# A nanobody against a DUF4375 domain-containing protein

The target was a DUF4375 domain-containing protein from Myxococcia.

Target sequence: MQTNTAVVDLTVACVTSVKNACGMELDLTQDTLPILDHYAELIDSPRDELVSLMAPMSGAYFGELLIRHLEDGQWVTDPDDYTGWRLRFERCSLTFNPIGVALEVLLGQEVPDWGAHLQTAPEDRFRVEKALEVFGDVRDRDYYTFTMRFEAIEQAYLGLLNNPAGMAPQP

Starting nanobody, numbered sequentially rather than by an antibody scheme: QVQLQESGGGLVQAGGSLRLSCAVSGITSIPTIAYWYRQAPGKQRELVAIIDIFGKTNYADSAKGRFTISRDNTKNTVYLQMDNLKPEDTAVYYCNAIAEGREYWGQGTQVTVSS

Computed backbone of the complex, before any changes:
Amino acid sequence: MQTNTAVVDLTVACVTSVKNACGMELDLTQDTLPILDHYAELIDSPRDELVSLMAPMSGAYFGELLIRHLEDGQWVTDPDDYTGWRLRFERCSLTFNPIGVALEVLLGQEVPDWGAHLQTAPEDRFRVEKALEVFGDVRDRDYYTFTMRFEAIEQAYLGLLNNPAGMAPQP
Amino acid sequence: QVQLQESGGGLVQAGGSLRLSCAVSGITSIPTIAYWYRQAPGKQRELVAIIDIFGKTNYADSAKGRFTISRDNTKNTVYLQMDNLKPEDTAVYYCNAIAEGREYWGQGTQVTVSS
């Protein structure tokens, strides 16, 4: 699916970094995603630069995992920096920056300028909001994990596919 | 084939400086991300510095303020400028790079800092 060399390389860098730090193998499946969360907990950076470098690697990995799991999605990349990077999907209007999501996980808080917010066509926004209601009770420490953000994105994606107006086909 | 060749190591007095080079050959594009690691005798290999395709850098605590990673895309070369060297910086320094979907390692260059 992926043709962007930088995304592939950042994904390889993520797998390599986790193996070097933890001795554990990421395999681009949901089953090993908790290993990435473990790695994220080990990062204790006194400087935002370390987190910024780790966010592109782990965000590329996370996005590639999502594309693989959903069997949909492609990267749109910005040649100048990572803040403009996005996933877009063929079957629905969802778009967001997996690197922004990764930065939120690494920092344990919302990061508004990196595209982590799940965007849709205006007429679809209520479907995402509905799909995400179940996460409203989740503590921040649990929500800002790759595992939980994966589930939230999956639910948003599936919610958009159930549009009777033909916006997305049934699963 | 793809090769990473480190150079610039050697013996230097404490307080001195060295500039390590990692020449990358056998690929058509610059590495997306490059690293310097080091390994002192009897210790585990440790990350020293990282640089990505946009020039964003980060450093291990032991290197901050003294070492600078940089790259020259026209020469396809990654550098580590090491200033105010200390005996505890004595190690084999390794270049590591991710390019074209693969990880590559150099063979290492010895840095020895005498007191």

All structures and binding effects described here were computed, and none was measured.

## CDR2 and CDR3 side chains

The first variant was D52L+I98Y. In the binder, Asp52 of CDR2 lay against target Leu53 and hydrogen-bonded to Tyr82, while Ile98 of CDR3 rested on the target helix at Asp9, Val12 and Ala13. The pair made for a far worse predicted binder than the starting design. No reliable pose emerged, so a lost hydrogen bond and an oversized ring were both possible causes.

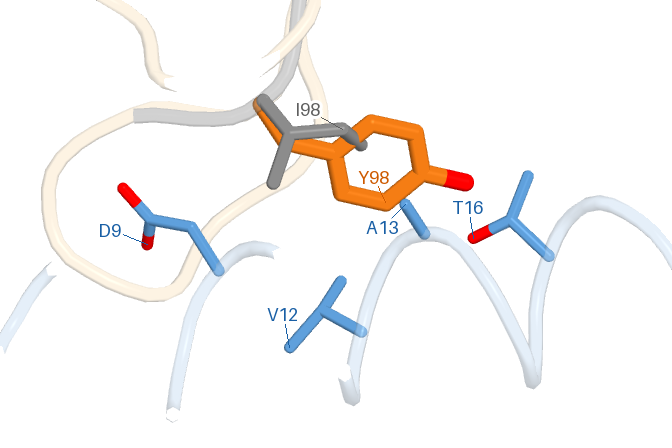
I98Y laid onto the earlier pose near target Asp9, Val12, Ala13 and Thr16, with the old side chain gray, the new one orange and target residues blue. Only one of the repeated predictions is pictured each time, with dashes for its possible hydrogen bonds; a bond that most other predictions lack is treated as absent in the text.

I98V alone shortened the side chain resting on that helix. The binder's modelled grip was thereby loosened. Valine reached the same target residues and binder Glu103 gained a hydrogen bond to target Thr16, but the binder's Thr32 and Lys56 lost packing. Isoleucine's extra carbon may have helped seat the other loops.

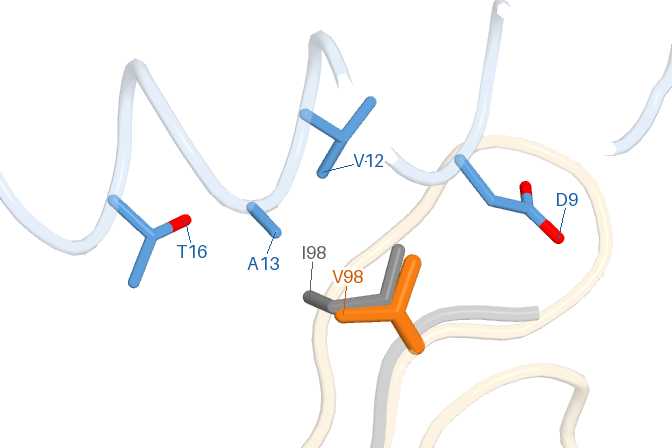
I98V beside target Asp9, Val12, Ala13 and Thr16.

## CDR2 and the target surface around Tyr82

I53M replaced a binder isoleucine that only grazed target Tyr82. This variant was predicted to bind more tightly than the starting design and became the best design so far. Met53 packed against target Ala6, Tyr82 and Trp85, although binder Phe54 let go of Trp85 and binder Lys56 of target Leu53. The longer, flexible chain probably reached nonpolar surface that branched isoleucine could not.

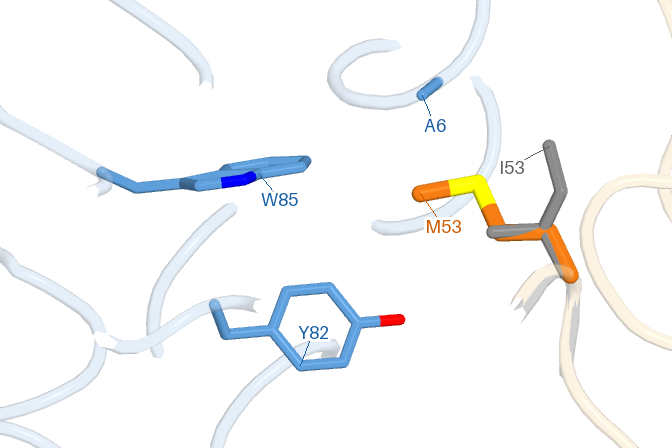
I53M with target Ala6, Tyr82 and Trp85.

F54Y added a hydroxyl to the binder ring lying along target Pro79, Asp80, Asp81 and Tyr82. The mutation did not appreciably alter predicted affinity, and Phe54 stayed. Tyrosine kept the packing and formed hydrogen bonds to the target's Asp78 backbone and Trp85. Such bonds may only have repaid the cost of taking the polar groups out of water.

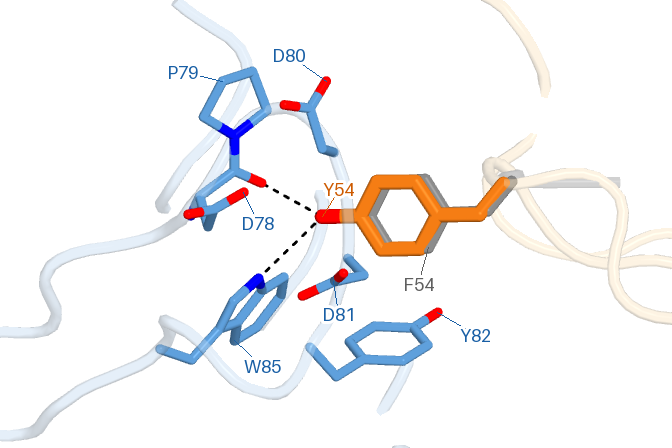
F54Y with the target stretch from Asp78 to Tyr82, and Trp85.

D52S+K56S shortened binder Asp52, now only brushing target Tyr82, and binder Lys56, which had no stable partner. The result was a large predicted loss of affinity. The serines made only glancing contacts, while binder Met53 left target Tyr82 and Trp85, and binder Glu103 left target Thr16. Either original residue might have supported the loop's position, but their effects could not be separated.

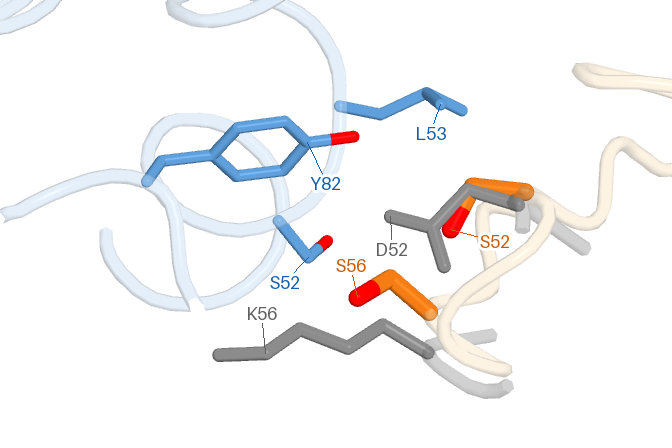
D52S+K56S near target Ser52, Leu53 and Tyr82.

G55N gave a side chain to a CDR2 glycine that made no lasting contact with the target. Predicted binding went up, and the mutation joined I53M in the best design so far. Asn55 had no lasting contact either, so the contacts did not explain the gain. An effect on loop shape was one possibility.

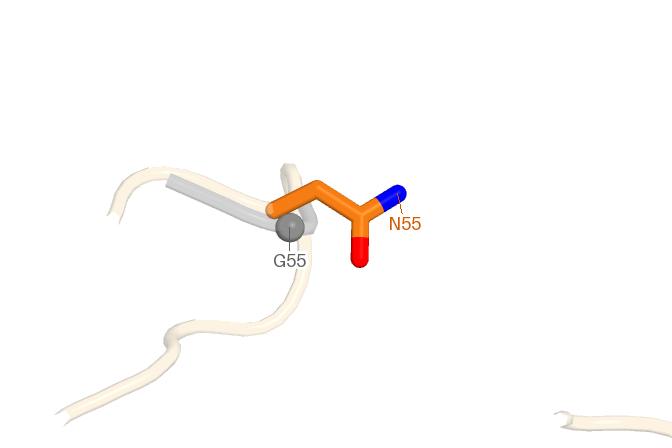
G55N, with no target residue close enough to be drawn.

## The loops along the target helices

G101P+E103S altered CDR3, where the Gly101 backbone hydrogen-bonded to target Asp9 and Glu103 leaned on target Thr16. These mutations made for a much poorer binder in the prediction, and no dependable pose was found. Proline lacks an amide hydrogen and restricts the backbone, so it may have broken the bond to Asp9, though the serine could also have contributed.

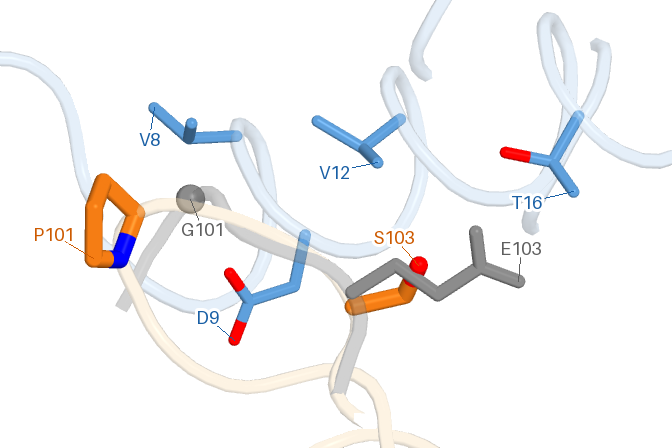
G101P+E103S laid onto the earlier pose, with target Val8, Asp9, Val12 and Thr16.

K56R exchanged the binder's Lys56, which in the best design so far again touched target Leu53. The computed grip stayed about as it was, and lysine was retained. Arginine lay against target Ser52 and Tyr82 instead, suggesting that one long cationic chain served about as well as another.

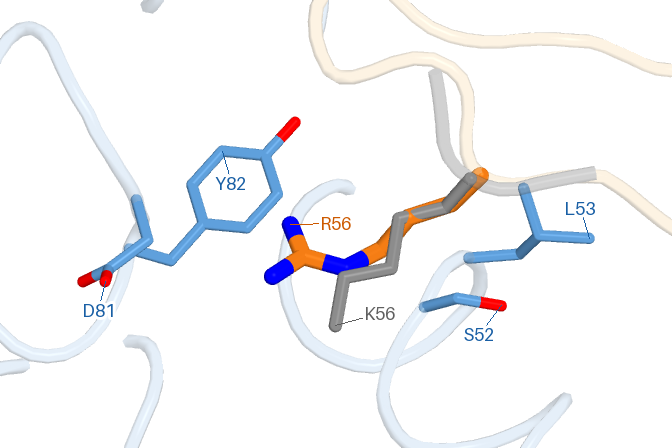
K56R among target Ser52, Leu53, Asp81 and Tyr82.

T32S+I33F changed CDR1, where Thr32 hydrogen-bonded to target Asp9 and packed against Asp9 and Leu10, and Ile33 touched target Leu10 and Met57. The variant was expected to bind far more loosely than the best design so far. Ser32 kept its hold on Asp9 but lost Leu10, while Phe33 added target Ala13 and Leu53 to its contacts. Binder Met53 lost target Tyr82. The ring may have won its contacts by displacing its neighbors, although this pair did not isolate it.

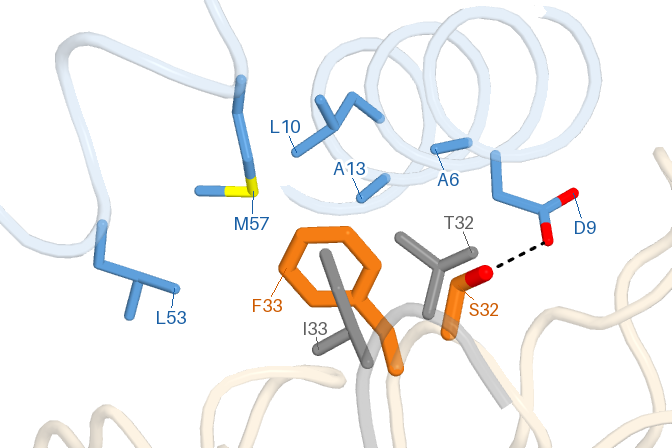
T32S+I33F with target Ala6, Asp9, Leu10, Ala13, Leu53 and Met57.

Y35L replaced a binder tyrosine that only skimmed target Ala13 and Met57. The mutation sharply decreased predicted affinity. Leu35 made no persistent contact, and binder Met53 again came away from target Tyr82. Such light direct contacts hardly accounted for the loss, so the tyrosine may also have braced the binding face.

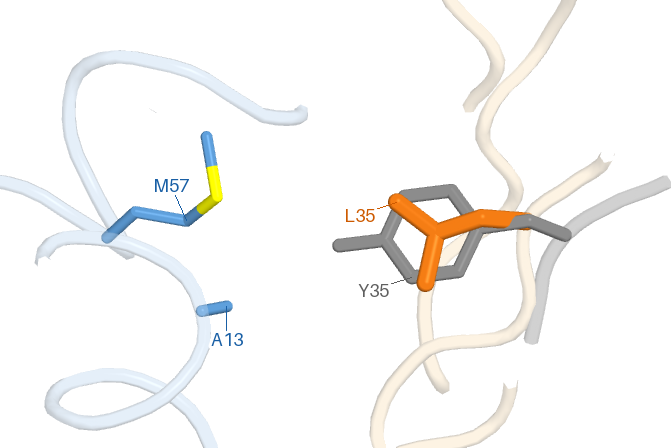
Y35L near target Ala13 and Met57.

M53I restored the binder's original residue in place of the methionine touching target Ala6, Tyr82 and Trp85. The reversal brought a predicted loss of affinity, so Met53 stayed. Isoleucine once more scarcely reached Tyr82, supporting the inference that reach mattered here, with or without Asn55.

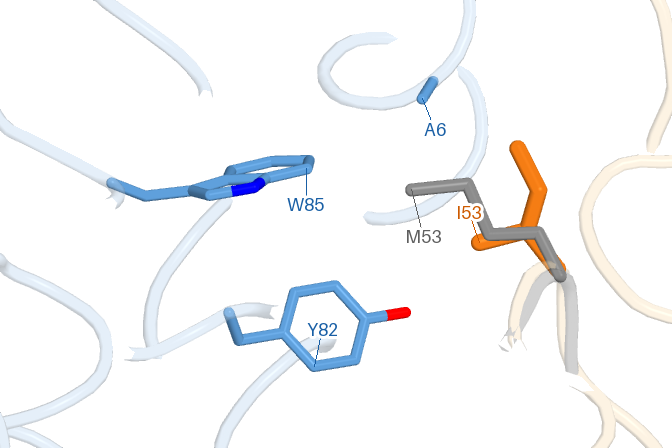
M53I with target Ala6, Tyr82 and Trp85.

I33F was then made alone, at the binder isoleucine lying against target Leu10 and Met57. Predicted binding went steeply down. Phe33 held only Leu10, while binder Thr32 lost that same residue and binder Asp52 lost target Leu53. Phenylalanine was thus unfavorable without T32S. Whether it gained contacts or lost them, the rigid ring seemed to disturb the surrounding fit.

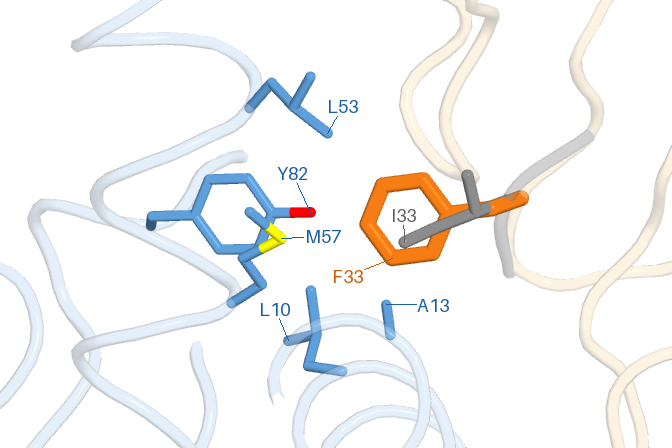
I33F among target Leu10, Ala13, Leu53, Met57 and Tyr82.

## Positions around target Asp9 and Leu53

A99Y enlarged a CDR3 alanine that lay at the fringe of target Asp9. It made for a worse predicted binder. Tyrosine engaged Asp9 no more closely, and binder Asn58 lost its packing against target Leu53. The added bulk apparently found nothing to rest on and may have shifted the binder.

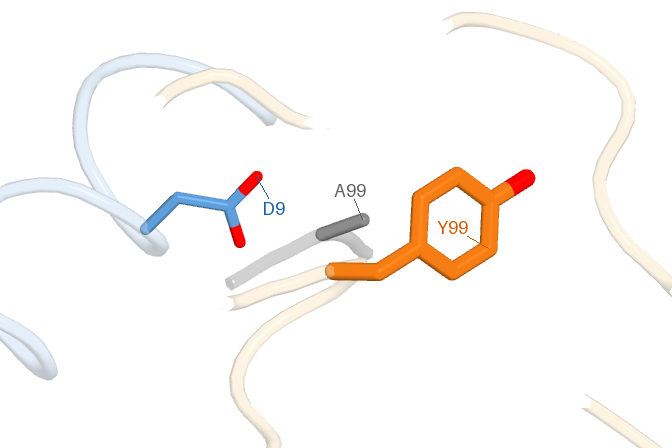
A99Y beside target Asp9.

T57D put a negative charge at a CDR2 position in faint contact with target Glu49 and Leu53. The modelled grip was essentially unchanged, and the mutation was not carried forward. Asp57 merely brushed Leu53, as might be expected of a peripheral position.

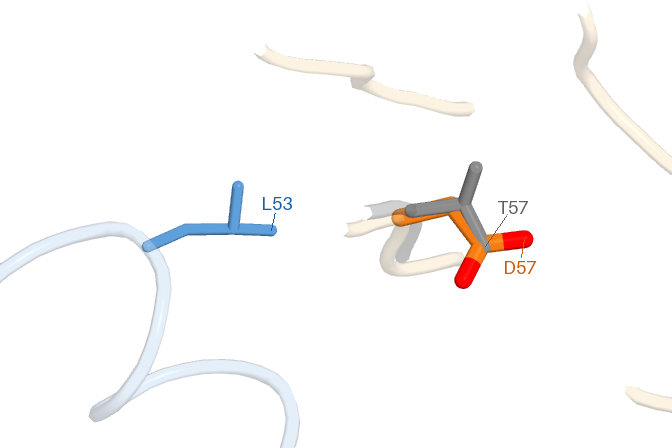
T57D beside target Leu53.

M53Y+R102Y replaced binder Met53, which lay against target Ala6, Tyr82 and Trp85, and binder Arg102, which grazed target Asp9. Binding was predicted to be much weaker than for the best design so far. Tyr53 retained only Ala6, and Tyr102 remained marginal to Asp9. A stiff ring may have fitted less well than methionine, or losing a positive charge near an acidic surface may have been costly.

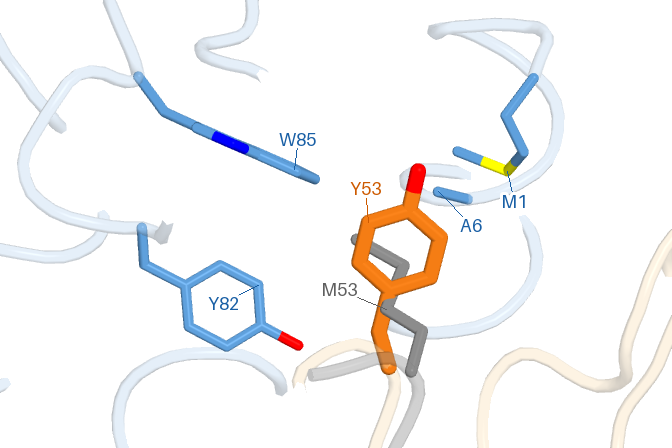
M53Y with target Met1, Ala6, Tyr82 and Trp85.

E100D shortened a CDR3 residue whose backbone hydrogen-bonded to target Asp9. The mutation left predicted affinity about the same, and Glu100 remained. Aspartate preserved the bond, presumably because a main-chain interaction depended little on side-chain length.

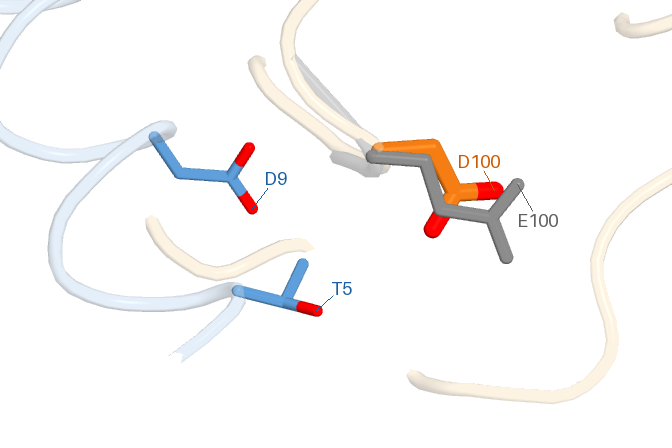
E100D near target Thr5 and Asp9.

I50D+I98E put acids in place of binder Ile50, which covered target Leu53, and binder Ile98, which met target Asp9, Val12 and Ala13. A large predicted loss of affinity followed, and the complex could not be modelled with confidence. Burying carboxylates against nonpolar surface, one of them near Asp9, was a likely cause, though neither mutation was tested alone.

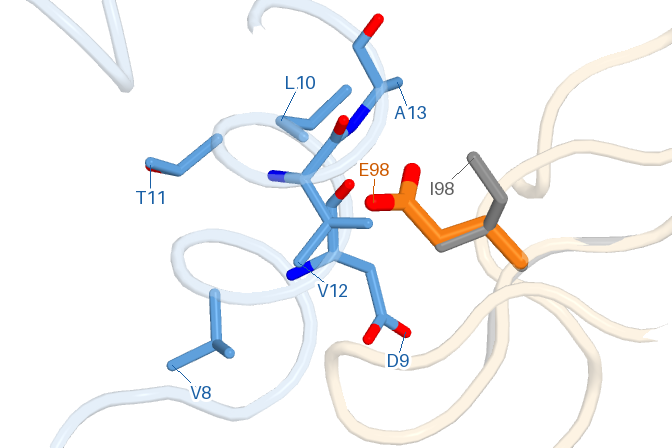
I98E laid onto the earlier pose, with the target helix from Val8 to Ala13.

T32P+N58Y replaced binder Thr32, which hydrogen-bonded to target Asp9 and touched Leu10, and binder Asn58, which rested on target Glu49, Leu50 and Leu53. Predicted binding went up, and both mutations were kept. Tyr58 met the same residues as asparagine had, whereas Pro32 had no stable contact. Binder Ile30 now reached target Thr5 and Ala6, binder Ile33 traded target Met57 for Asp9, and binder Met53 left target Tyr82 and Trp85. Proline may have reshaped CDR1, or tyrosine may have covered the leucines more fully, but neither could be credited separately.

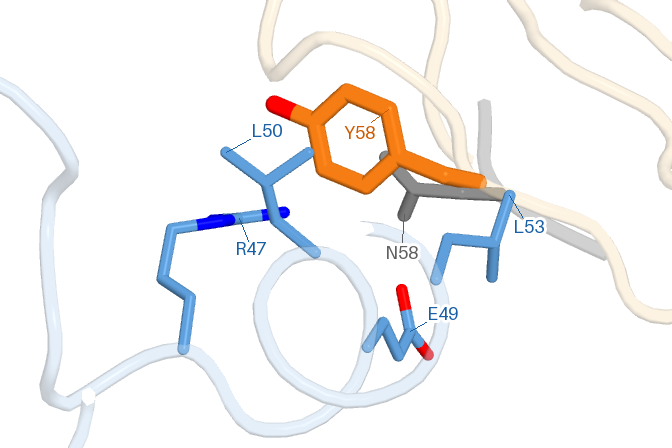
N58Y with target Arg47, Glu49, Leu50 and Leu53.

## The whole interface

The best design overall carried T32P+I53M+G55N+N58Y. It was predicted to bind far better than the starting design, and its interface was modelled with confidence.

Final sequence: QVQLQESGGGLVQAGGSLRLSCAVSGITSIPPIAYWYRQAPGKQRELVAIIDMFNKTYYADSAKGRFTISRDNTKNTVYLQMDNLKPEDTAVYYCNAIAEGREYWGQGTQVTVSS

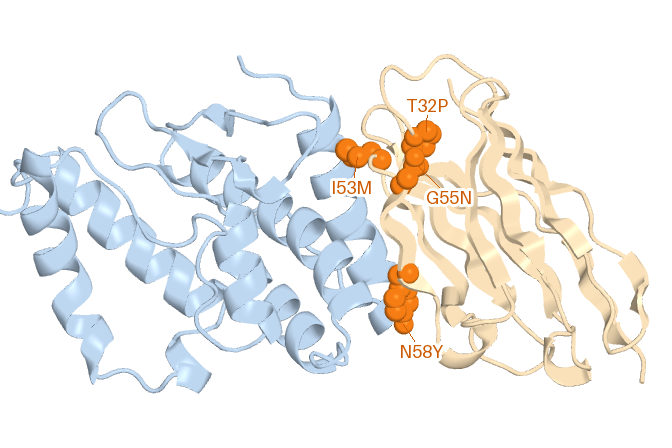
The final complex, with the target pale blue, the binder pale orange and side chains that differ from the start as orange spheres.

Along the target helix bearing Asp9, the predictions favored nonpolar side chains of moderate size. Binder Ile33 did better than phenylalanine, and Ile98 better than valine. The backbones of binder Glu100 and Gly101 hydrogen-bonded to Asp9, with either acid accepted at position 100. Binder Tyr35 was strongly preferred to leucine and in the final model hydrogen-bonded to target Ser17, while framework Tyr37 bonded to target Asn20.

In CDR2, the favored design covered target Leu53 with Ile50, Lys56 and Tyr58, offered Asp52 as a hydrogen-bond partner to target Tyr82, and laid an aromatic ring at position 54 against target Pro79, Tyr82 and Trp85. Flexible methionine was preferred at binder position 53, where it finally rested on target Ala6 and Leu10, so its earlier aromatic contacts appeared dispensable. Asn55 was favored without direct contact, and Pro32 and Tyr58 were supported only as a pair.

Conservative exchanges at binder positions 54, 56 and 100 brought no predicted gain. The predictions argued against aromatic bulk at positions 33 and 99, and against the combinations that removed Asp52, put acids at 50 and 98, placed tyrosines at 53 and 102, or introduced proline at 101.